The target is a thioesterase domain-containing protein: MAHPTDWTLEHVRRHIEEGLPLVPLFNLEVVEASPERGLLRLNEGAPVRRPGGSVAGPVQFALADVATYALILAVKRDPAAVTVDMAINFLRPAMTLPLLAEATTLRAGRRLFTADVRISEEASGKLVAQATTTYALSDWAGQ

The starting minibinder is: DDDDDDDDARREAYKEYNRHLIKMLAELARQIERLKRQGDPAYRMLQRLYDLLLAEYRANQEIIDAQ

Backbone model:
Amino acid sequence: MAHPTDWTLEHVRRHIEEGLPLVPLFNLEVVEASPERGLLRLNEGAPVRRPGGSVAGPVQFALADVATYALILAVKRDPAAVTVDMAINFLRPAMTLPLLAEATTLRAGRRLFTADVRISEEASGKLVAQATTTYALSDWAGQ
Amino acid sequence: DDDDDDDDARREAYKEYNRHLIKMLAELARQIERLKRQGDPAYRMLQRLYDLLLAEYRANQEIIDAQ
């Protein structure tokens, strides 16, 4: 039987929207938050473009970070998890919006959660960035 | 001739972008302080973004100032 994914996604969306100022700042949208992936969309509307028209790298960094956080909420339900590291590779200029950031689990340990994030242009499907993110889970600090 | 006009247009584009960045940095600073006061560790995500945007602002300012 299908689990109440809509309630889980709605809970994650509300938590992120109410707790993370980045959402209104960059017009972010939580598209999916499930054990399979965290999927965020960076929509039009915020002034995120640098001279030359590409989406600024720091904005893509933030997008990847929130996508991973959405995945962690779905997998671990740990709202106190915090980013410890991120390595991002900018593969192509991100010239169109929306952008999609898809976070998938590389390792879900007791202490650390590591994800792969792929950022693509929604319309073309072109991969513009890849990030590897690591979060510290709050439960291991209590154990 | 044409190089001078291109340089002026490029410099003005970076100035405009830095005006957006400074507004963004100001908002992030406010939110970082609010989250710190609340004891909410989400401020760390905002702080790292703030640092990256500030580095970009400073790099752009060097381009603007290279006259």

All structures and binding outcomes here are computed predictions, not measurements.

## Variant 1: Tyr17Gln

Tyr17, on the binder's first helix, lies against a target loop at Arg49, Arg50 and Pro51. Tyr17Gln likely disfavors complex formation by a wide margin, and the starting design remains the baseline, the best design so far.

Glutamine keeps the contact with Pro51 but loses both arginines. A broad aromatic ring can lie along arginine side chains, and the smaller, neutral amide apparently offers nothing to replace that hold on the loop.

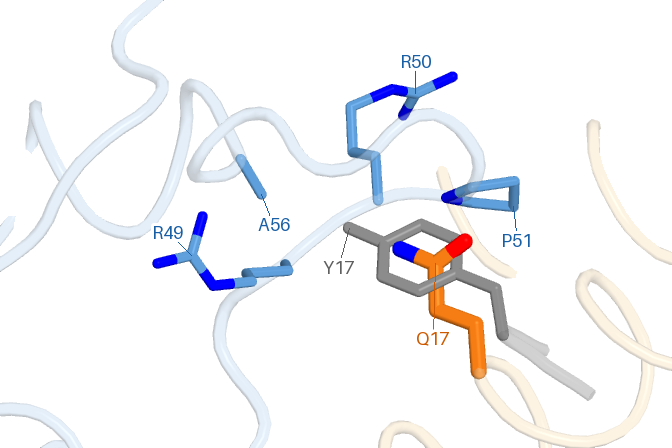
Tyr17Gln, with the old side chain in gray, the new one in orange, and target residues Arg49, Arg50, Pro51 and Ala56 in blue. Only one of the repeated predictions is pictured each time, with dashes for its possible hydrogen bonds; some don't hold up in repeat predictions, and the text doesn't count them.

## Variant 2: Glu56Leu

Glu56, on the binder's second helix, forms a salt bridge with the target's Arg50. The Glu56Leu variant is likely to bind the target far less avidly than the baseline, and it is dropped.

Leucine rests against target Pro58 but has no charge to pair with the arginine. Elsewhere, binder Met24 loses touch with target Leu25. The new hydrophobic contact seems a poor exchange for the salt bridge.

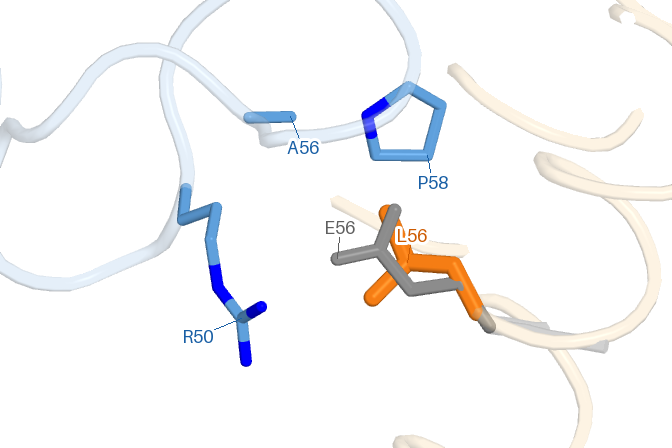
Glu56Leu beside target residues Arg50, Ala56 and Pro58.

## Variant 3: His20Ser

His20, on the binder's first helix, touches Pro47 in a target loop. Following His20Ser, the complex is predicted to be about equally stable, so the baseline stands.

Serine still reaches Pro47, and binder Met24 now touches that proline too. The imidazole ring appears dispensable, perhaps because a small side chain and its neighbor can cover the same spot.

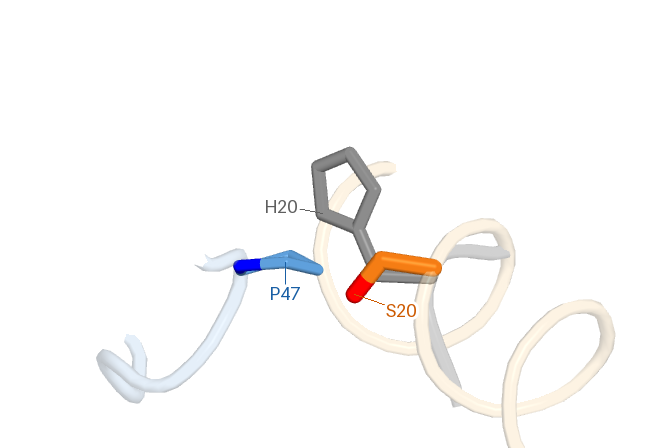
His20Ser next to the target's Pro47.

## Variant 4: Met45Tyr

Met45, on the binder's second helix, sits against the target's Leu20, Leu22 and Asp65. Met45Tyr leaves the design a weaker binder in the prediction, and methionine stays.

Tyrosine keeps Leu20 and Asp65, reaches target Tyr69 and Tyr135, and hydrogen-bonds to the backbone of target Ala81. However, it gives up Leu22, and binder Met24 loses target Leu25. New contacts need not mean a better fit: flexible methionine may settle against the leucines in a way that a rigid ring cannot.

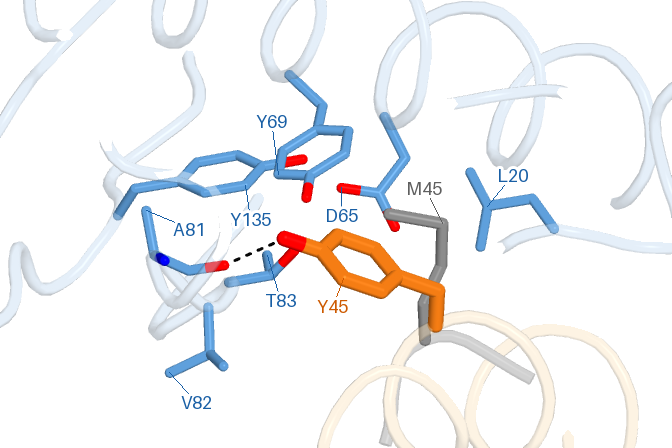
Met45Tyr among target residues Leu20, Asp65, Tyr69, Ala81 and Tyr135.

## Variant 5: Leu46His

Leu46, on the binder's second helix, contacts Pro21 and Leu22 in a target helix. Carrying Leu46His, the binder is predicted to bind better than the baseline, and this variant takes its place.

Histidine preserves both contacts, adds target Leu20 and forms a hydrogen bond to the backbone of Leu22. The likely advantage is that its ring supplies a flat surface for packing together with a polar nitrogen. Because hydrogen bonds are directional, this one may help fix the helix in position.

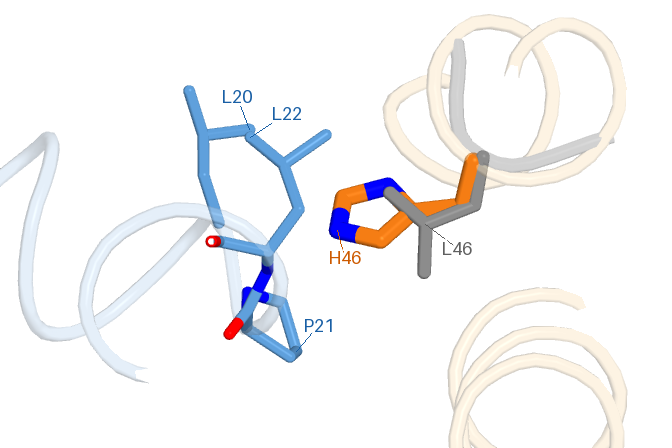
Leu46His with the target's Leu20, Pro21 and Leu22.

## Variant 6: Glu56Lys

In the new baseline, binder Glu56 pairs with target Arg50 and also touches target Pro58. Glu56Lys likely disfavors complex formation strongly and is not kept.

The binder adopts a different pose, in which the lysine hydrogen-bonds to the backbone of target Thr83. Reversing the charge removes the salt bridge and would put two positive groups close together, which plausibly undermines the original arrangement.

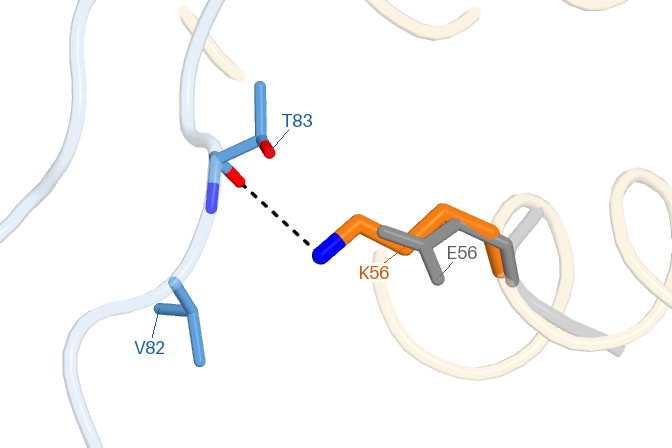
Glu56Lys near target Val82 and Thr83, with the previous binder superimposed on the new pose.

## Variant 7: Glu56Arg

Arginine now replaces the same binder glutamate, the partner of target Arg50 and neighbor of target Pro58. The Glu56Arg variant is likely to bind much less avidly than the baseline, which keeps Glu56.

Again the binder sits differently on the target, and the arginine finds no lasting contact. Taken with leucine and lysine, this suggests that the position needs a negative charge facing Arg50, and that a long polar side chain is not enough.

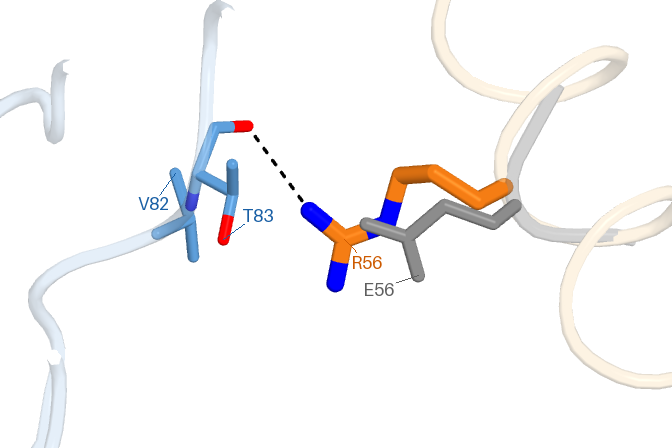
Glu56Arg with target Val82 and Thr83, the previous binder overlaid on the new pose.

## Variant 8: Leu49Val

Leu49, on the binder's second helix, meets a hydrophobic patch formed by target Leu22, Phe26, Pro58 and Ala62. Following Leu49Val, the modelled complex is more stable. The baseline now carries Leu46His/Leu49Val.

Valine retains Leu22, Phe26 and Ala62 and no longer reaches Pro58. The contacts alone do not explain the gain. One possibility is that leucine is a little too large here, and a shorter side chain lets the surrounding surfaces fit more comfortably.

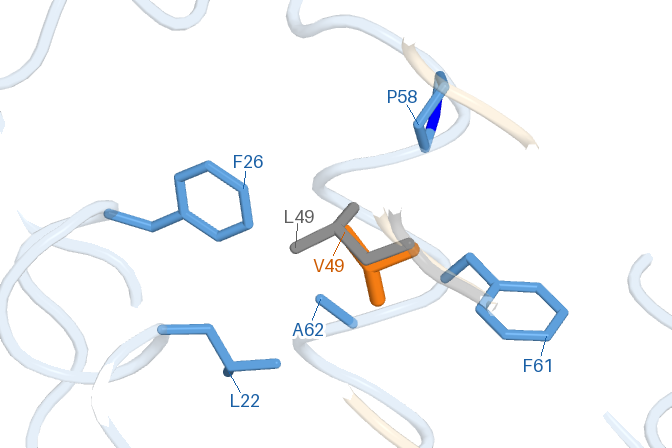
Leu49Val amid target residues Leu22, Phe26, Pro58, Phe61 and Ala62.

## Variant 9: Leu35Ala

Leu35, toward the end of the binder's first helix, leans on the target's Pro21. Leu35Ala is predicted to leave the design a much weaker binder, so leucine is retained.

Alanine makes no persistent contact with the target. The effects also reach the second helix: binder His46 loses its hydrogen bond to target Leu22, and binder Met45 loses target Val66, although binder Arg48 gains contact with target Phe61. Leu35 may therefore both cover the proline and support the interactions around it.

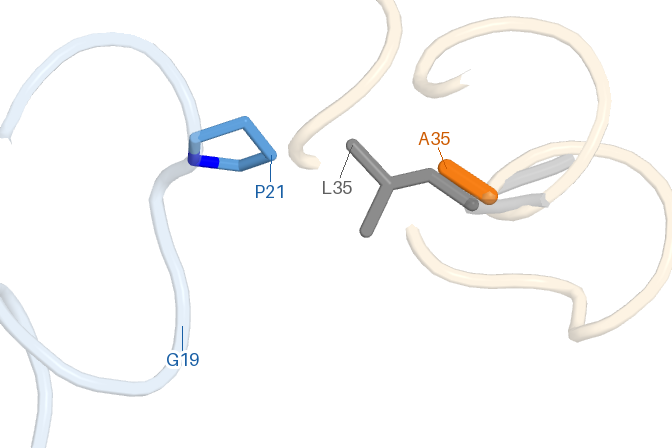
Leu35Ala beside the target's Gly19 and Pro21.

## Variant 10: Val49Met

Binder Val49 nestles against target Leu22, Phe26 and Ala62. Carrying Val49Met, the binder is expected to bind worse than the baseline, and valine stays.

Methionine keeps Phe26 and Ala62 and extends to target Pro58, but loses Leu22. Both leucine and methionine reach Pro58, and both fare worse than valine. The simplest inference is that this patch suits a compact hydrophobic side chain.

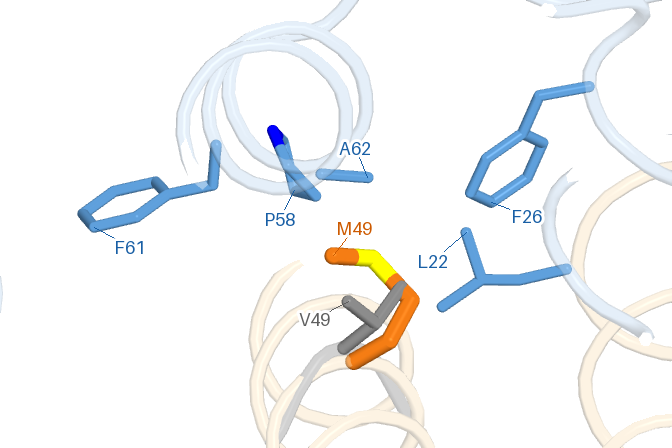
Val49Met with target residues Leu22, Phe26, Pro58, Phe61 and Ala62.

## Variant 11: Met24Ser

Met24, on the binder's first helix, lies against the target's Leu25 and Phe26. Met24Ser likely leaves complex formation essentially unaffected and is not carried forward.

Serine only grazes Leu25, while binder Arg48 gains contact with target Phe61. Either the methionine contributes little or small adjustments elsewhere offset its loss. A hydrophobic contact seen in a model is not necessarily one on which the complex depends.

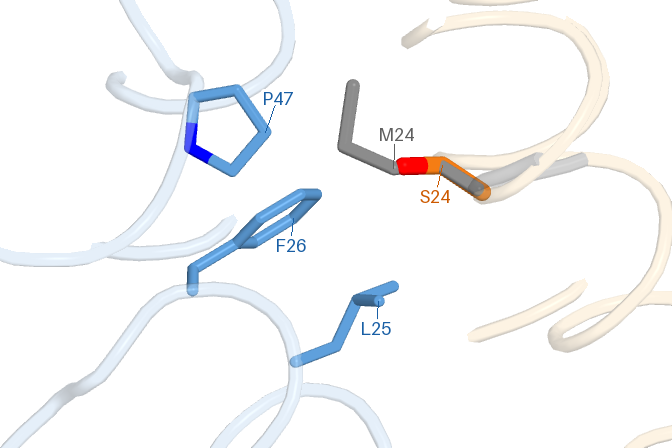
Met24Ser near target Leu25, Phe26 and Pro47.

## Variant 12: Tyr14Phe

Tyr14, early in the binder's first helix, touches the target's Pro51. The Tyr14Phe variant is likely to bind about as well as the baseline, which is unchanged.

Phenylalanine makes the same contact. Since the substitution removes only the hydroxyl, that group probably adds little, and the ring alone suffices to meet the proline.

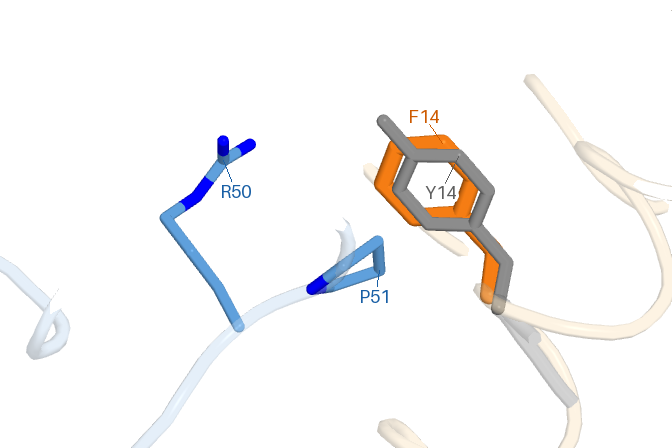
Tyr14Phe alongside the target's Arg50 and Pro51.

## Variant 13: Arg48Ala

Arg48, on the binder's second helix, brushes target Phe61 and the strand residues Thr83, Val84 and Asp85. Following Arg48Ala, the computed complex is about as stable as before, and the substitution is not adopted.

Alanine rests against Phe61 and gives up the glancing contacts with the strand. Although Asp85 is nearby, the arginine forms no steady salt bridge with it, which may be why its charge is so easily spared.

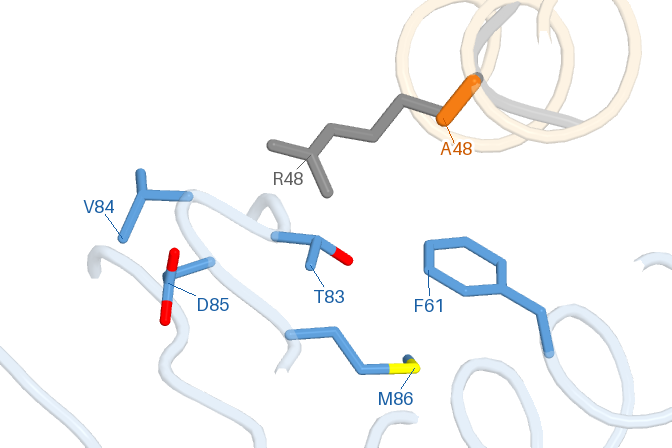
Arg48Ala with target residues Phe61, Thr83, Val84, Asp85 and Met86.

## Variant 14: Arg44Met

Arg44, near the start of the binder's second helix, contacts Val82 on a target strand. Arg44Met leaves the design an equally good binder in the prediction, and the baseline keeps its arginine.

Methionine touches Val82 as well. Valine offers only a nonpolar side chain, so the hydrocarbon portion of arginine and the similarly flexible methionine presumably serve the same purpose.

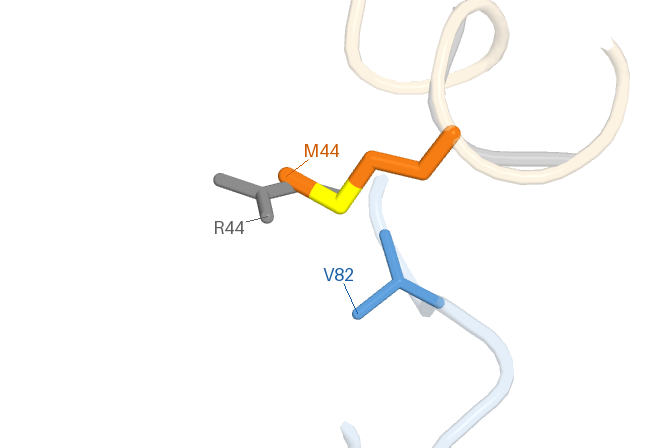
Arg44Met next to the target's Val82.

## Variant 15: Glu56Asp

This substitution shortens binder Glu56, which pairs with target Arg50 and touches target Pro58, by one methylene group. Carrying Glu56Asp, the binder is predicted to bind much like the baseline, so glutamate remains.

Aspartate preserves both the salt bridge and the proline contact. Of the replacements tried here, it alone keeps the negative charge and it alone is tolerated. Charge thus appears to matter more than exact length.

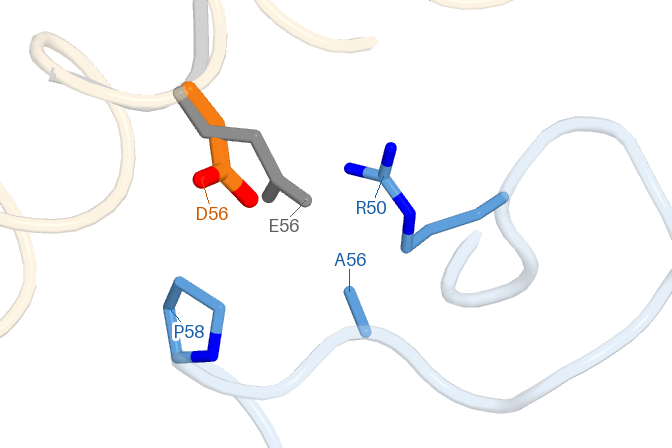
Glu56Asp beside target Arg50, Ala56 and Pro58.

## Variant 16: Tyr17Glu

Binder Tyr17 lies along the target's Arg49, Arg50 and Pro51. Tyr17Glu likely has little effect on complex formation, and the baseline stays as it is.

Glutamate contacts Arg50 and Pro51 and forms a salt bridge with Arg50. That arginine also gains packing from binder Glu56 and a hydrogen bond from binder Asn60, while binder Arg48 settles against target Phe61. Glutamine, nearly the same shape but uncharged, loses Arg50 and fares far worse, albeit on an earlier baseline. The comparison suggests that position 17 needs to engage Arg50, through either a ring or a charge.

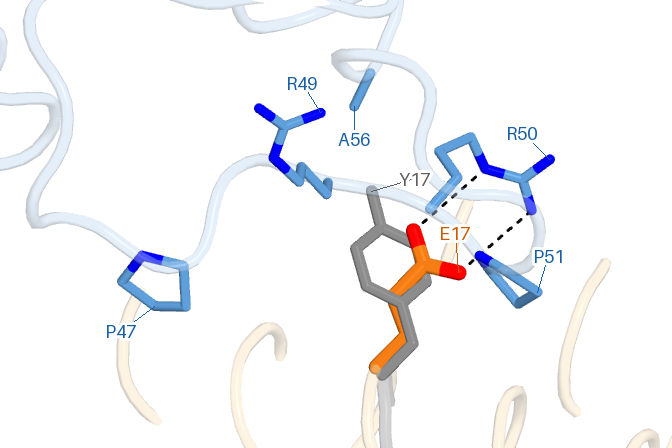
Tyr17Glu among target residues Pro47, Arg49, Arg50, Pro51 and Ala56.

## Variant 17: Arg34Lys

Arg34, on the binder's first helix, makes only marginal contact with target Pro21. The Arg34Lys variant is likely to bind about as avidly as the baseline and is not retained.

Lysine keeps the positive charge but has no consistent contact with the target. The position seems peripheral, with little to lose from a conservative substitution.

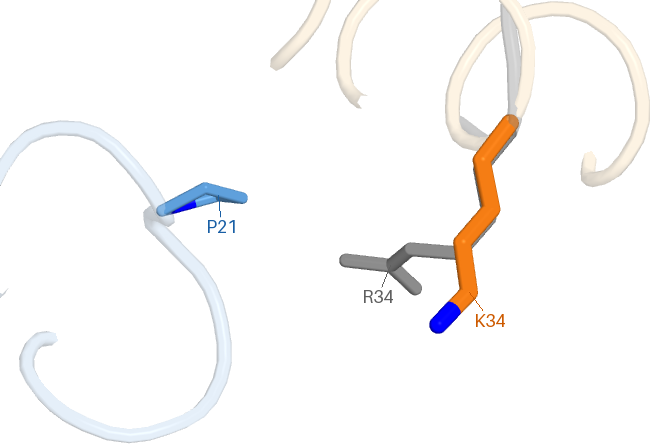
Arg34Lys near the target's Pro21.

## Variant 18: His46Asp

Binder His46 touches target Leu20, Pro21 and Leu22 and hydrogen-bonds to the Leu22 backbone. Following His46Asp, the complex is predicted to be far less stable, so histidine stays.

Aspartate keeps only Pro21, and the hydrogen bond disappears. Binder Leu35 also loses Pro21, and binder Met45 loses target Val66, though binder Arg48 gains target Phe61. A short carboxylate probably pays heavily for shedding water beside these nonpolar residues, while supplying neither leucine's packing nor histidine's hydrogen bond.

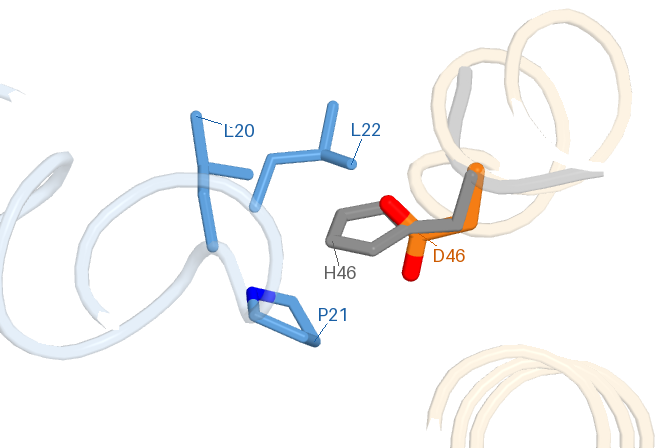
His46Asp with target Leu20, Pro21 and Leu22.

## The resulting design

The best design is Leu46His/Leu49Val, which is predicted to bind far better than the starting minibinder and has a confidently modelled interface.

Its sequence is: DDDDDDDDARREAYKEYNRHLIKMLAELARQIERLKRQGDPAYRMHQRVYDLLLAEYRANQEIIDAQ

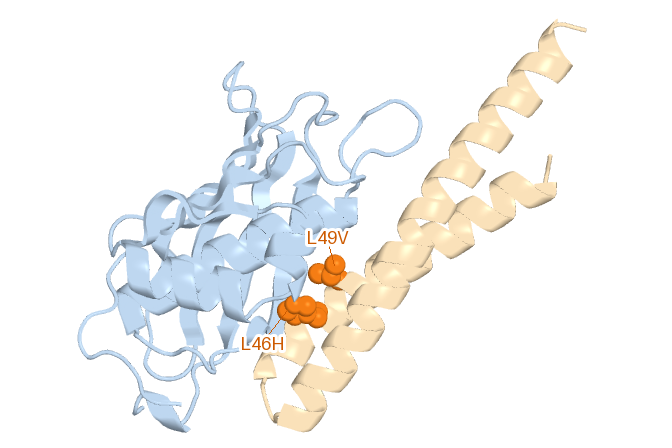
The whole final complex, with the target in pale blue, the binder in pale orange, and the substituted His46 and Val49 side chains as orange spheres.

## What this target wants from a binder

The predictions favor a binder that holds two regions of the target. One is the largely nonpolar surface around target Leu20, Pro21, Leu22, Phe26 and Ala62. Here they favor histidine at binder position 46, combining packing with a backbone hydrogen bond, and a compact valine at 49. Leucine at 35 covers the target's Pro21, and flexible methionine is preferred to tyrosine at 45.

The other is the loop around target Arg50. It calls for an acidic side chain at binder position 56, either glutamate or aspartate, and a residue at 17 that engages the arginine, as tyrosine and glutamate do. Binder positions 14, 20, 24, 34, 44 and 48 each tolerate the one substitution tried, though those substitutions are untested in combination.

The predictions argue against removing or reversing the charge at binder position 56, placing glutamine at 17, trimming 35 to alanine or putting aspartate at 46. They also disfavor, less severely, a tyrosine ring at 45 and longer side chains at 49.